Client: The target is a CENP-V/GFA domain-containing protein from Pseudomonadota. Its site combines strands with neighbouring loops.

The target sequence: MKDNRPETGAGGCLCGAVRFQAMGRPVVTGHCHCADCRRHNGAPVVTLEIFEADKVRFTEGVRRIYQSSPGVGRGFCGQCGTPPTIESEKGDPQTIEFHISNFDDPDAYVPSLHWYHSRRIAWFDVADDLPRYHGLDSDGEKPSHHGPATGGGVA

The starting design, a 94-residue helical minibinder: GEEEEEEEEKEEKLEKTIENLLKENGFSDDDVEEIIELVKKVANDENYGPEAQNKIFDKIEELEPVPDDEEGLMFVYIHVHILTAIMHNRRRRQ

The predicted pose of the binder on its target:
Amino acid sequence: MKDNRPETGAGGCLCGAVRFQAMGRPVVTGHCHCADCRRHNGAPVVTLEIFEADKVRFTEGVRRIYQSSPGVGRGFCGQCGTPPTIESEKGDPQTIEFHISNFDDPDAYVPSLHWYHSRRIAWFDVADDLPRYHGLDSDGEKPSHHGPATGGGVA
Amino acid sequence: GEEEEEEEEKEEKLEKTIENLLKENGFSDDDVEEIIELVKKVANDENYGPEAQNKIFDKIEELEPVPDDEEGLMFVYIHVHILTAIMHNRRRRQ
């Protein structure tokens, strides 16, 4: 029962042209509510599994990279558009984040927290008691994003 | 041992990484130093976990000079998770 995280996991894009394999333990799994992740993926929230970059191999195909900011790229399949990664050249170790939905067995990756919860779409939330981090509000301090959407937020 | 030395070197690199990422997000040298000292305190906290880590994130939000570099701050959080996990695991082995 202890240590249920997979030692190895695999996944890929929608069409199968880009494949990857995780060879070690992930750093953390979390829900990200930030506007960039939502817009890039067309989803109300994304769930990210984060690895040190040397723990992951791309086993098939060649992903393309959109540089979203200096030293940060969003990897995607050039054939089908699936964007499975956020990759950073910043820091040591370098990191790579995967959307859990691109793993063959996404149930293996259980989130433990929420990032940017204050940036969530006002009518969407996940039903759990996990810690919520970052933003103008933290749990129990300023619940301004738990009500109906208003025009007061940052885009 | 050799494993302990490698982990100490990794911790030093992670600390520097967090420092550099904060500077890239416009934090002053004094504020960076304050945040790094808090990271170290939290990582050695007997009650390590999300509640203790939240003190770091609250401090970052309090000191943030520019409100909207969401992508840059995410990498600070990621490396804080890595560093505090390594320091906590070393404590448990001792």

Consultant: Every structure and binding outcome we discuss is computed, not measured.

Client: Binder E51 has no stable contact, and Y77 grazes target W115 and Y116. How would binding shift with E51->G/Y77->L?

Consultant: It is predicted to stay level, so the starting design stands. The pose shifts and neither new residue holds a contact, suggesting the old ones contribute little here.

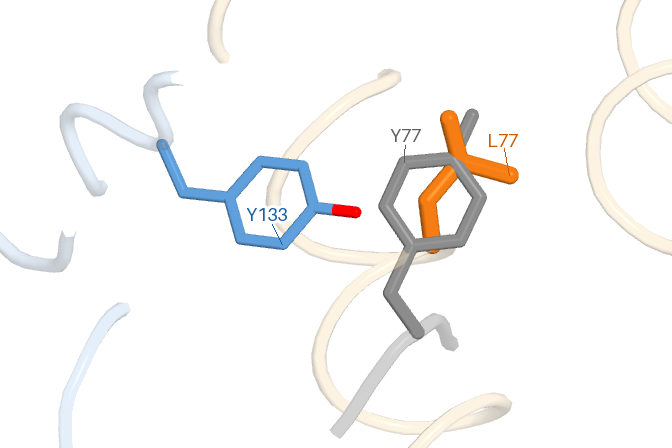
Y77->L near target Y133, old binder overlaid on the new pose, with the old side chain gray, the new orange and target residues blue. These views use one predicted model apiece and draw its polar contacts as dashes; a bond that most other predictions lack is treated as absent in the text.

Client: Binder E70 hydrogen-bonds to target A35 and Y116 and salt-bridges R119; H81 brushes target V27 and L113. Does E70->R/H81->R outperform the start?

Consultant: No, predicted performance is on par, so it is dropped. R70 keeps only target Y116, while R81 meets target V27, V28 and S112. Gains may offset losses.

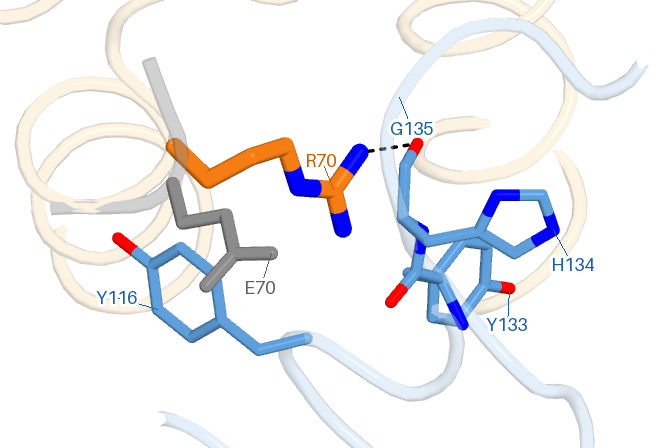
E70->R, overlaid on the new pose, near target Y116 and Y133.

Client: Binder E61 hydrogen-bonds to target L136's backbone, and L73 skims target Y116. Does E61->D/L73->Q make a better or worse binder?

Consultant: Neither; it is modelled as comparable, and we keep the start. Both contacts vanish in a different pose, which may compensate.

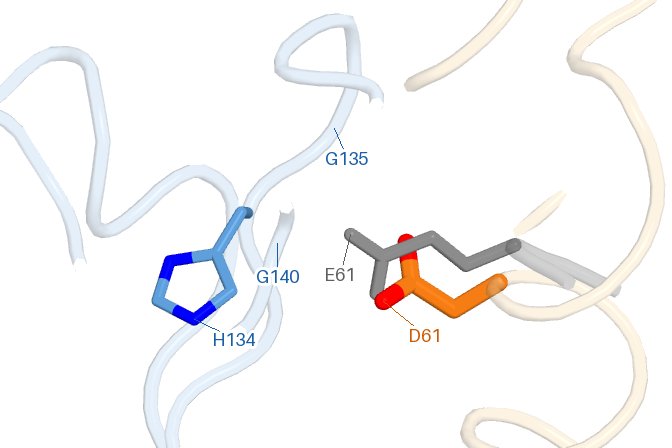
E61->D, overlaid on the new pose, near target H134 and G135.

Client: Binder F57 rests against target Y133, and E70 engages target A35, Y116 and R119. What would F57->E/E70->Q do to binding?

Consultant: It is expected to weaken, so we discard the pair. No reliable pose emerges. Losing an aromatic contact or a salt bridge could each be responsible.

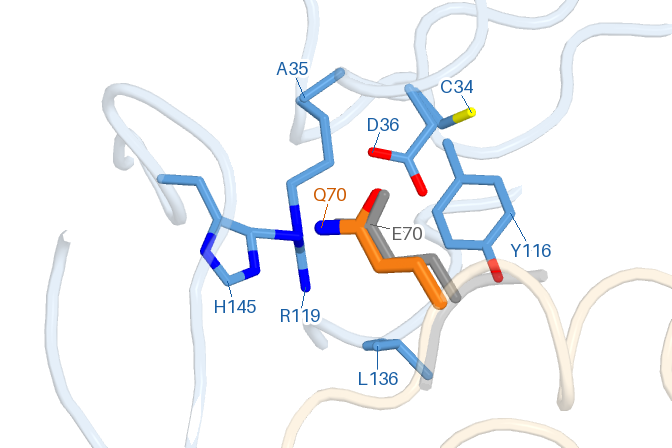
E70->Q with target A35, Y116 and R119.

Client: Binder E71 contacts target S68 and V72 near the like-charged D36; I78 touches target I50. Does E71->K/I78->L beat the start?

Consultant: No, the prediction is level, and the start stays. K71 salt-bridges target E97 and touches I86, while L78 meets target I50, E97 and W115. The improved charge pairing may merely replace the lost contacts.

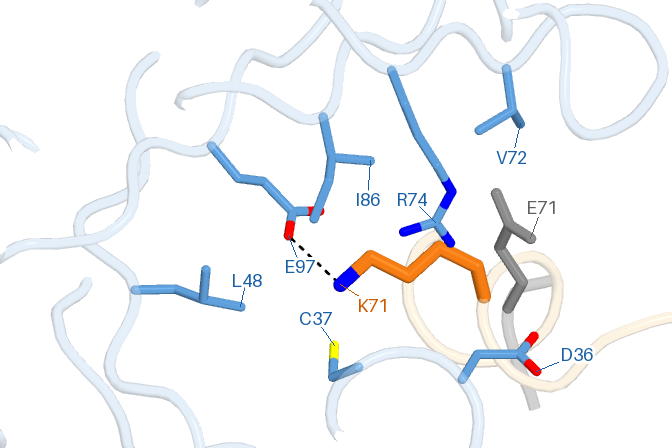
E71->K with target D36, I86 and E97.

Client: Binder N54 lies against target Y133. Is N54->P better or worse?

Consultant: A better binder by prediction, and now the best design so far. P54 only grazes target Y133, which binder E61 now contacts. Proline might favourably constrain the early part of helix 3; the contacts alone explain little.

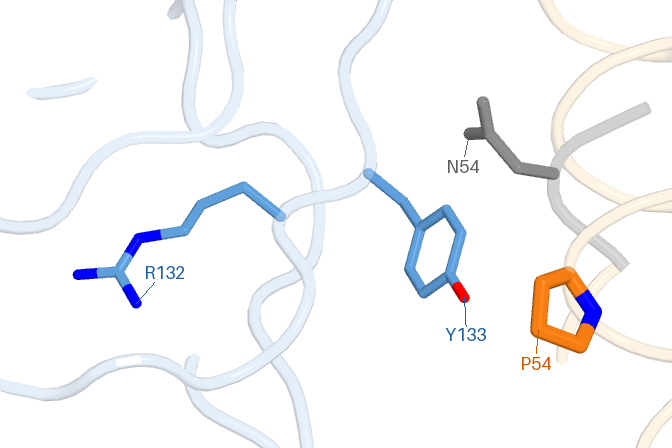
N54->P with target R132 and Y133.

Client: Binder K13 salt-bridges target D92, and F75 sits against target V72 and S88. How would binding respond to K13->R/F75->Q?

Consultant: It is predicted to strengthen, and both edits carry forward. R13 keeps the bridge, while Q75 hydrogen-bonds to target S88 and T95. A less bulky, less hydrophobic side chain may suit that hydroxyl-bearing patch, though neither edit is isolated.

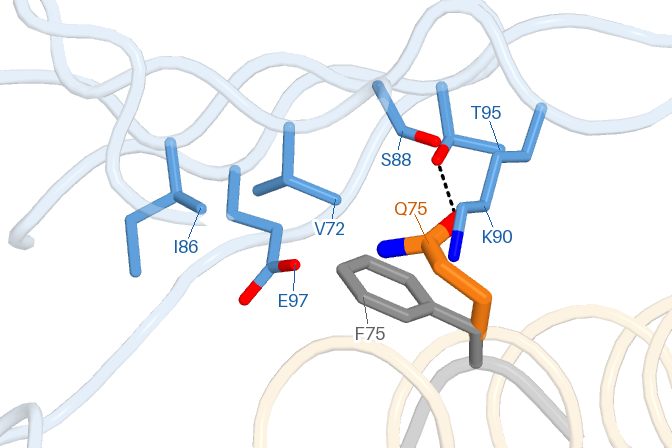
F75->Q with target V72, S88 and T95.

Client: Binder E61 now touches target H134, and I82 meets target V27 and P93. Does E61->G/I82->D outperform the best design so far?

Consultant: No, it underperforms in the prediction and is dropped. G61 just brushes target G135; D82 stays against target V27 but approaches the acidic E52. Charge repulsion, or glycine loosening the helix, could explain it.

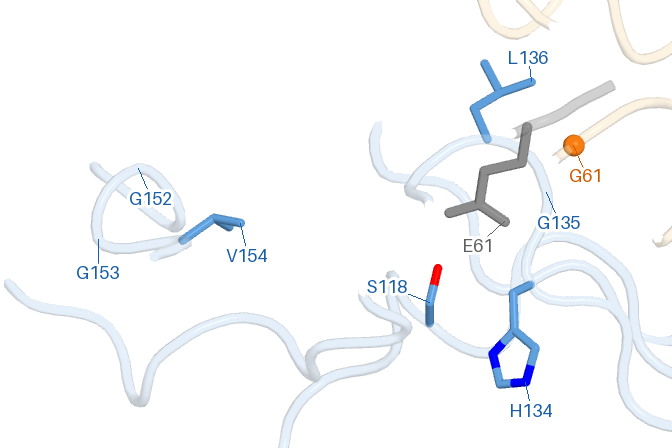
E61->G with target H134, G135 and L136.

Client: Binder L21 leans on target K90, which binder E24 salt-bridges. Would you judge L21->F/E24->S better or worse?

Consultant: Far worse in predicted binding, so neither stays. The binder sits differently, with no lasting contact at either position. The hydrophobic and ionic hold on target K90 may help position helix 1.

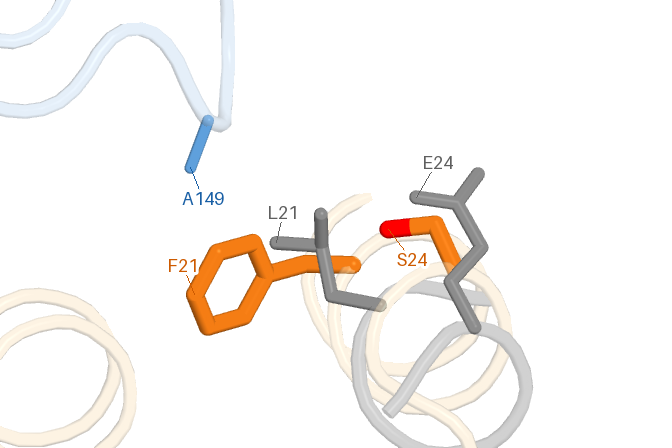
L21->F/E24->S, overlaid on the new pose, near target A149.

Client: Binder Q53 and L73 lightly touch target Y133 and Y116, respectively. How would Q53->S/L73->Q shift binding?

Consultant: It is expected to weaken, so we leave it. Q73 reaches target L136 and S53 holds nothing. The pose shifts and binder E70 loses its hydrogen bonds to the backbone of target A35 and D36, so the cost may be indirect.

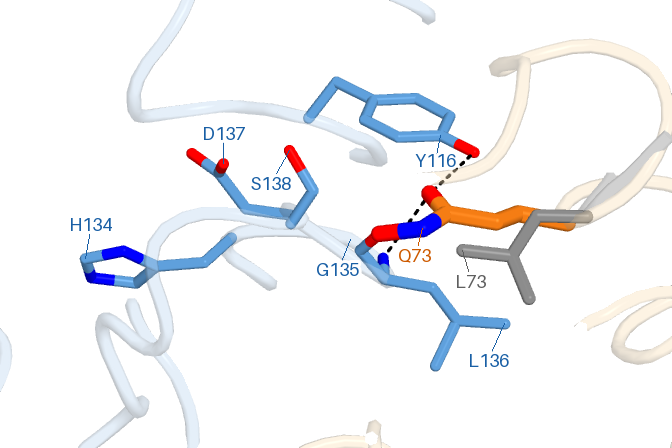
L73->Q with target Y116 and L136.

Client: Binder F57 presses against target Y133, and Y77 against target W115. Is F57->Y/Y77->Q an improvement?

Consultant: No, modelled binding is weaker, and it is set aside. Y57 contacts target L113 and Y133, and Q77 hydrogen-bonds to target W115. Binder E70 again loses target A35 and D36; that, or losing the ring at 77, may outweigh the additions.

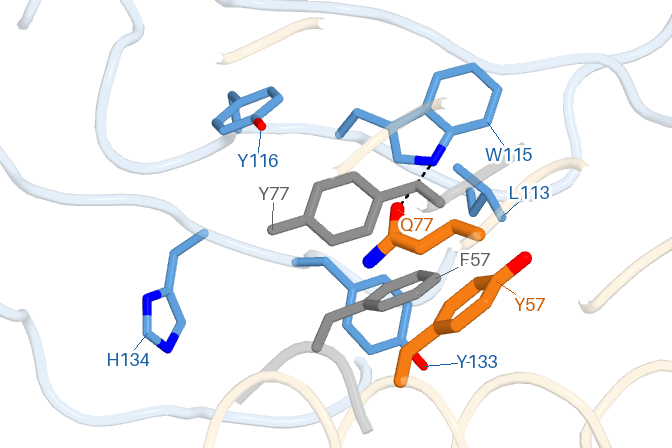
F57->Y/Y77->Q with target L113, W115 and Y133.

Client: Binder P54 now rests on target Y133, and G72 scarcely reaches target K90. Does P54->F/G72->I make a better or worse binder?

Consultant: A better one, by prediction, and it becomes the best design so far. In a shifted pose, F54 spans target L113, P131, R132 and Y133, while I72 meets target S69. Broader packing probably helps, though the two edits' shares are unknown.

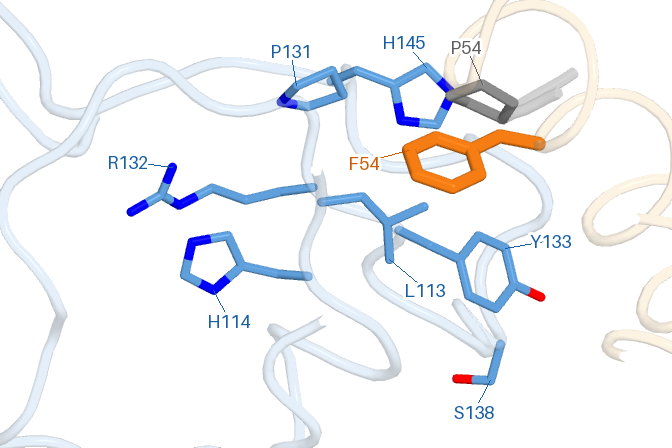
P54->F with target L113, P131, R132 and Y133.

Client: Binder E61 now hydrogen-bonds to target Y116 and Y133 and touches L136; binder A85 has no stable partner. What happens with E61->D/A85->Q?

Consultant: Predicted binding hardly moves, so neither is adopted. The shorter D61 retains target Y133 and L136, which may suffice, and Q85 finds no partner.

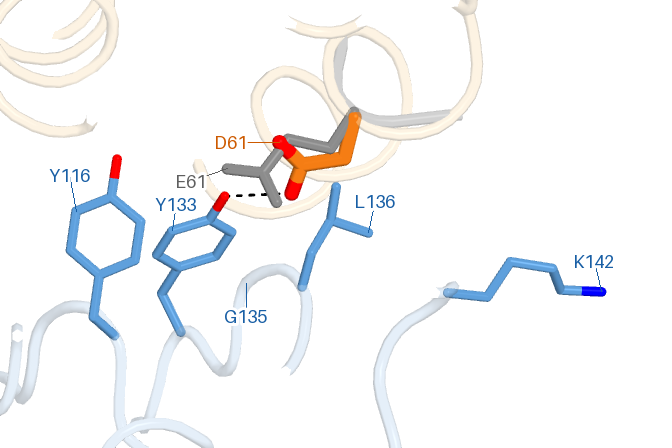
E61->D with target Y116, Y133 and L136.

Client: Binder E24 salt-bridges target K90, and E51 now touches target P131. Does E24->K/E51->Y outperform the best design so far?

Consultant: No, it is predicted to be far worse and is discarded. Neither new residue holds a contact, and binder L21 also loses target K90. Charge reversal beside that lysine is a plausible cause, fitting the earlier loss with E24->S, but neither variant isolates position 24.

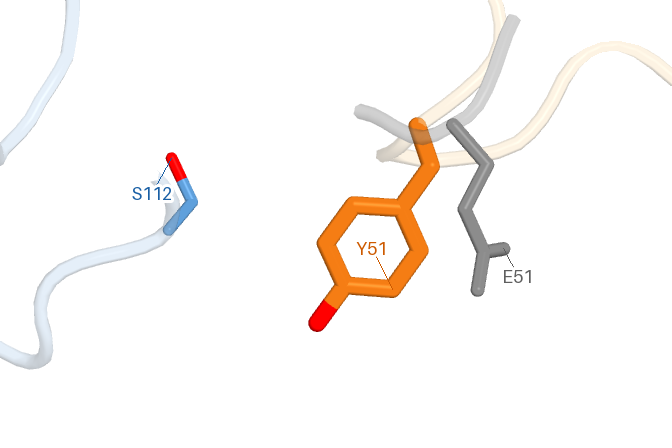
E51->Y, overlaid on the new pose, near target S112.

Client: Binder E61 contacts target Y116, Y133 and L136, while binder loop residue D68 currently has no firm contact. Is E61->D/D68->V better or worse?

Consultant: Better in the prediction, so both carry forward. D61 holds target Y133 and L136, V68 has no partner, and binder E71 gains packing against target S69. Earlier pairs containing E61->D were level, which hints at D68->V, but the contacts don't explain how.

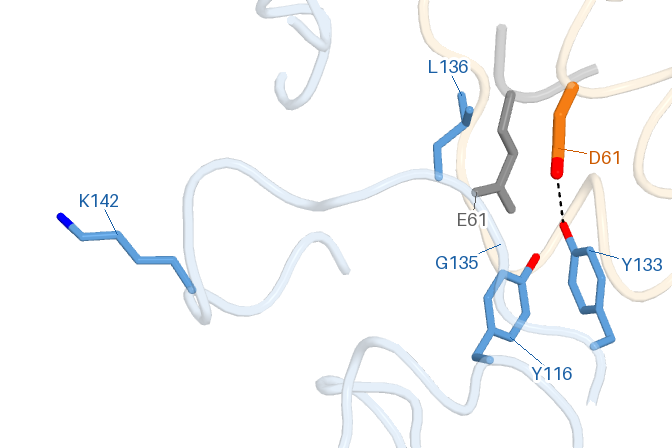
E61->D with target Y116, Y133 and L136.

Client: Binder F54 covers target L113, P131, R132 and Y133. How would binding shift with F54->W?

Consultant: It is predicted to weaken, so phenylalanine stays. W54 keeps only target P131 and Y133, and binder P50 and E51 lose their packing. The larger ring probably fits this patch less well.

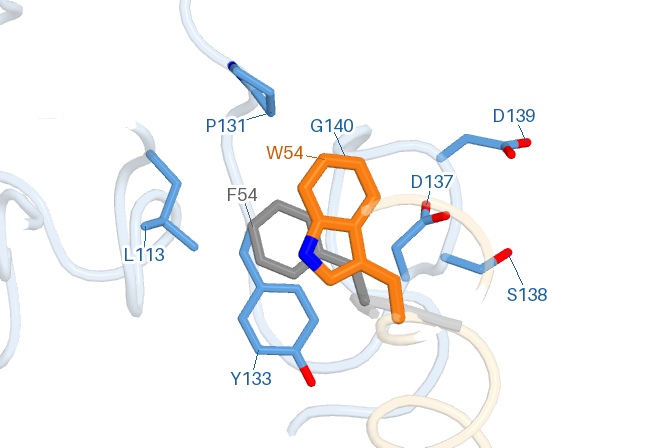
F54->W with target L113, P131 and Y133.

Client: Binder E70 touches target Y116 and salt-bridges R119; binder Q75 hydrogen-bonds to target S88 and T95. Does E70->Q/Q75->A come out ahead?

Consultant: No, computed performance is on par, and it isn't kept. Q70 hydrogen-bonds to target R119 and touches C34 and Y116, while A75 meets target K90. The salt bridge and Q75's hydrogen bonds therefore seem replaceable.

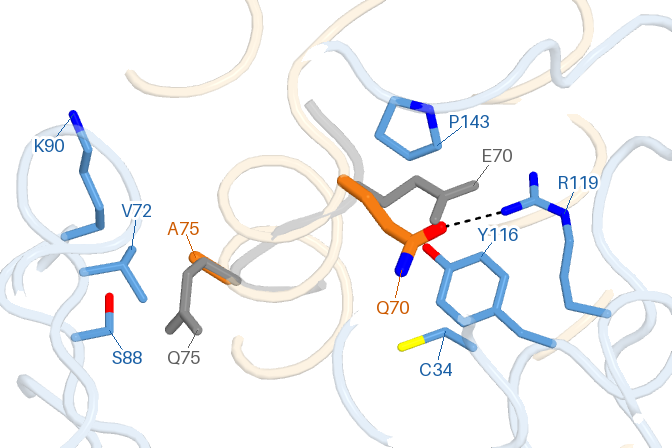
E70->Q/Q75->A with target S88, K90, Y116 and R119.

Client: Which design is best overall?

Consultant: The one carrying K13->R/N54->F/E61->D/D68->V/G72->I/F75->Q. It is predicted to bind far better than the start, with a confidently modelled interface.

Its sequence: GEEEEEEEEKEERLEKTIENLLKENGFSDDDVEEIIELVKKVANDENYGPEAQFKIFDKIDELEPVPVDEEILMQVYIHVHILTAIMHNRRRRQ

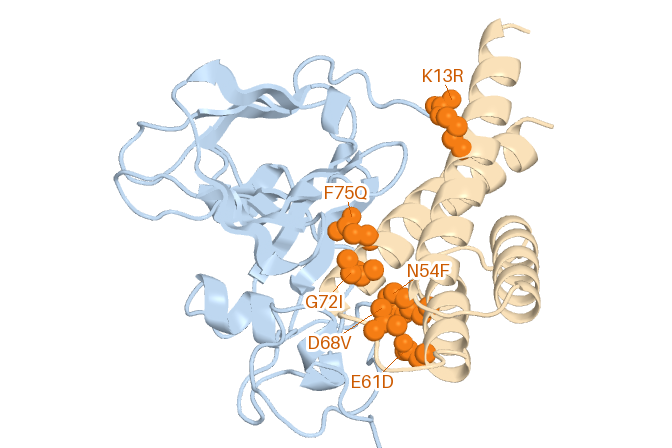
The final complex, target pale blue and binder pale orange, with side chains that differ from the start as orange spheres.

Client: What does this target want from a binder?

Consultant: The predictions favor contacts from three helices, though paired edits leave most individual contributions uncertain. On helix 1, they favor a positive residue at 13 facing target D92, and leucine at 21 with an acid at 24 near target K90, although E24's bridge is absent from the final model.

On helix 3, they favor phenylalanine at 54 across target L113, P131 and Y133, with binder F57 beside it and an acid at 61 reaching target Y133 and L136. On helix 4, they favor something smaller than phenylalanine at 75, and hydrophobic side chains at 72, 78 and 82, facing target S69, I50 and V27 respectively.

They argue against tryptophan at 54 and, less certainly, against disturbing 21 and 24, acids at 57 or 82, and glycine at 61. New hydrogen bonds or salt bridges do not reliably improve predicted binding.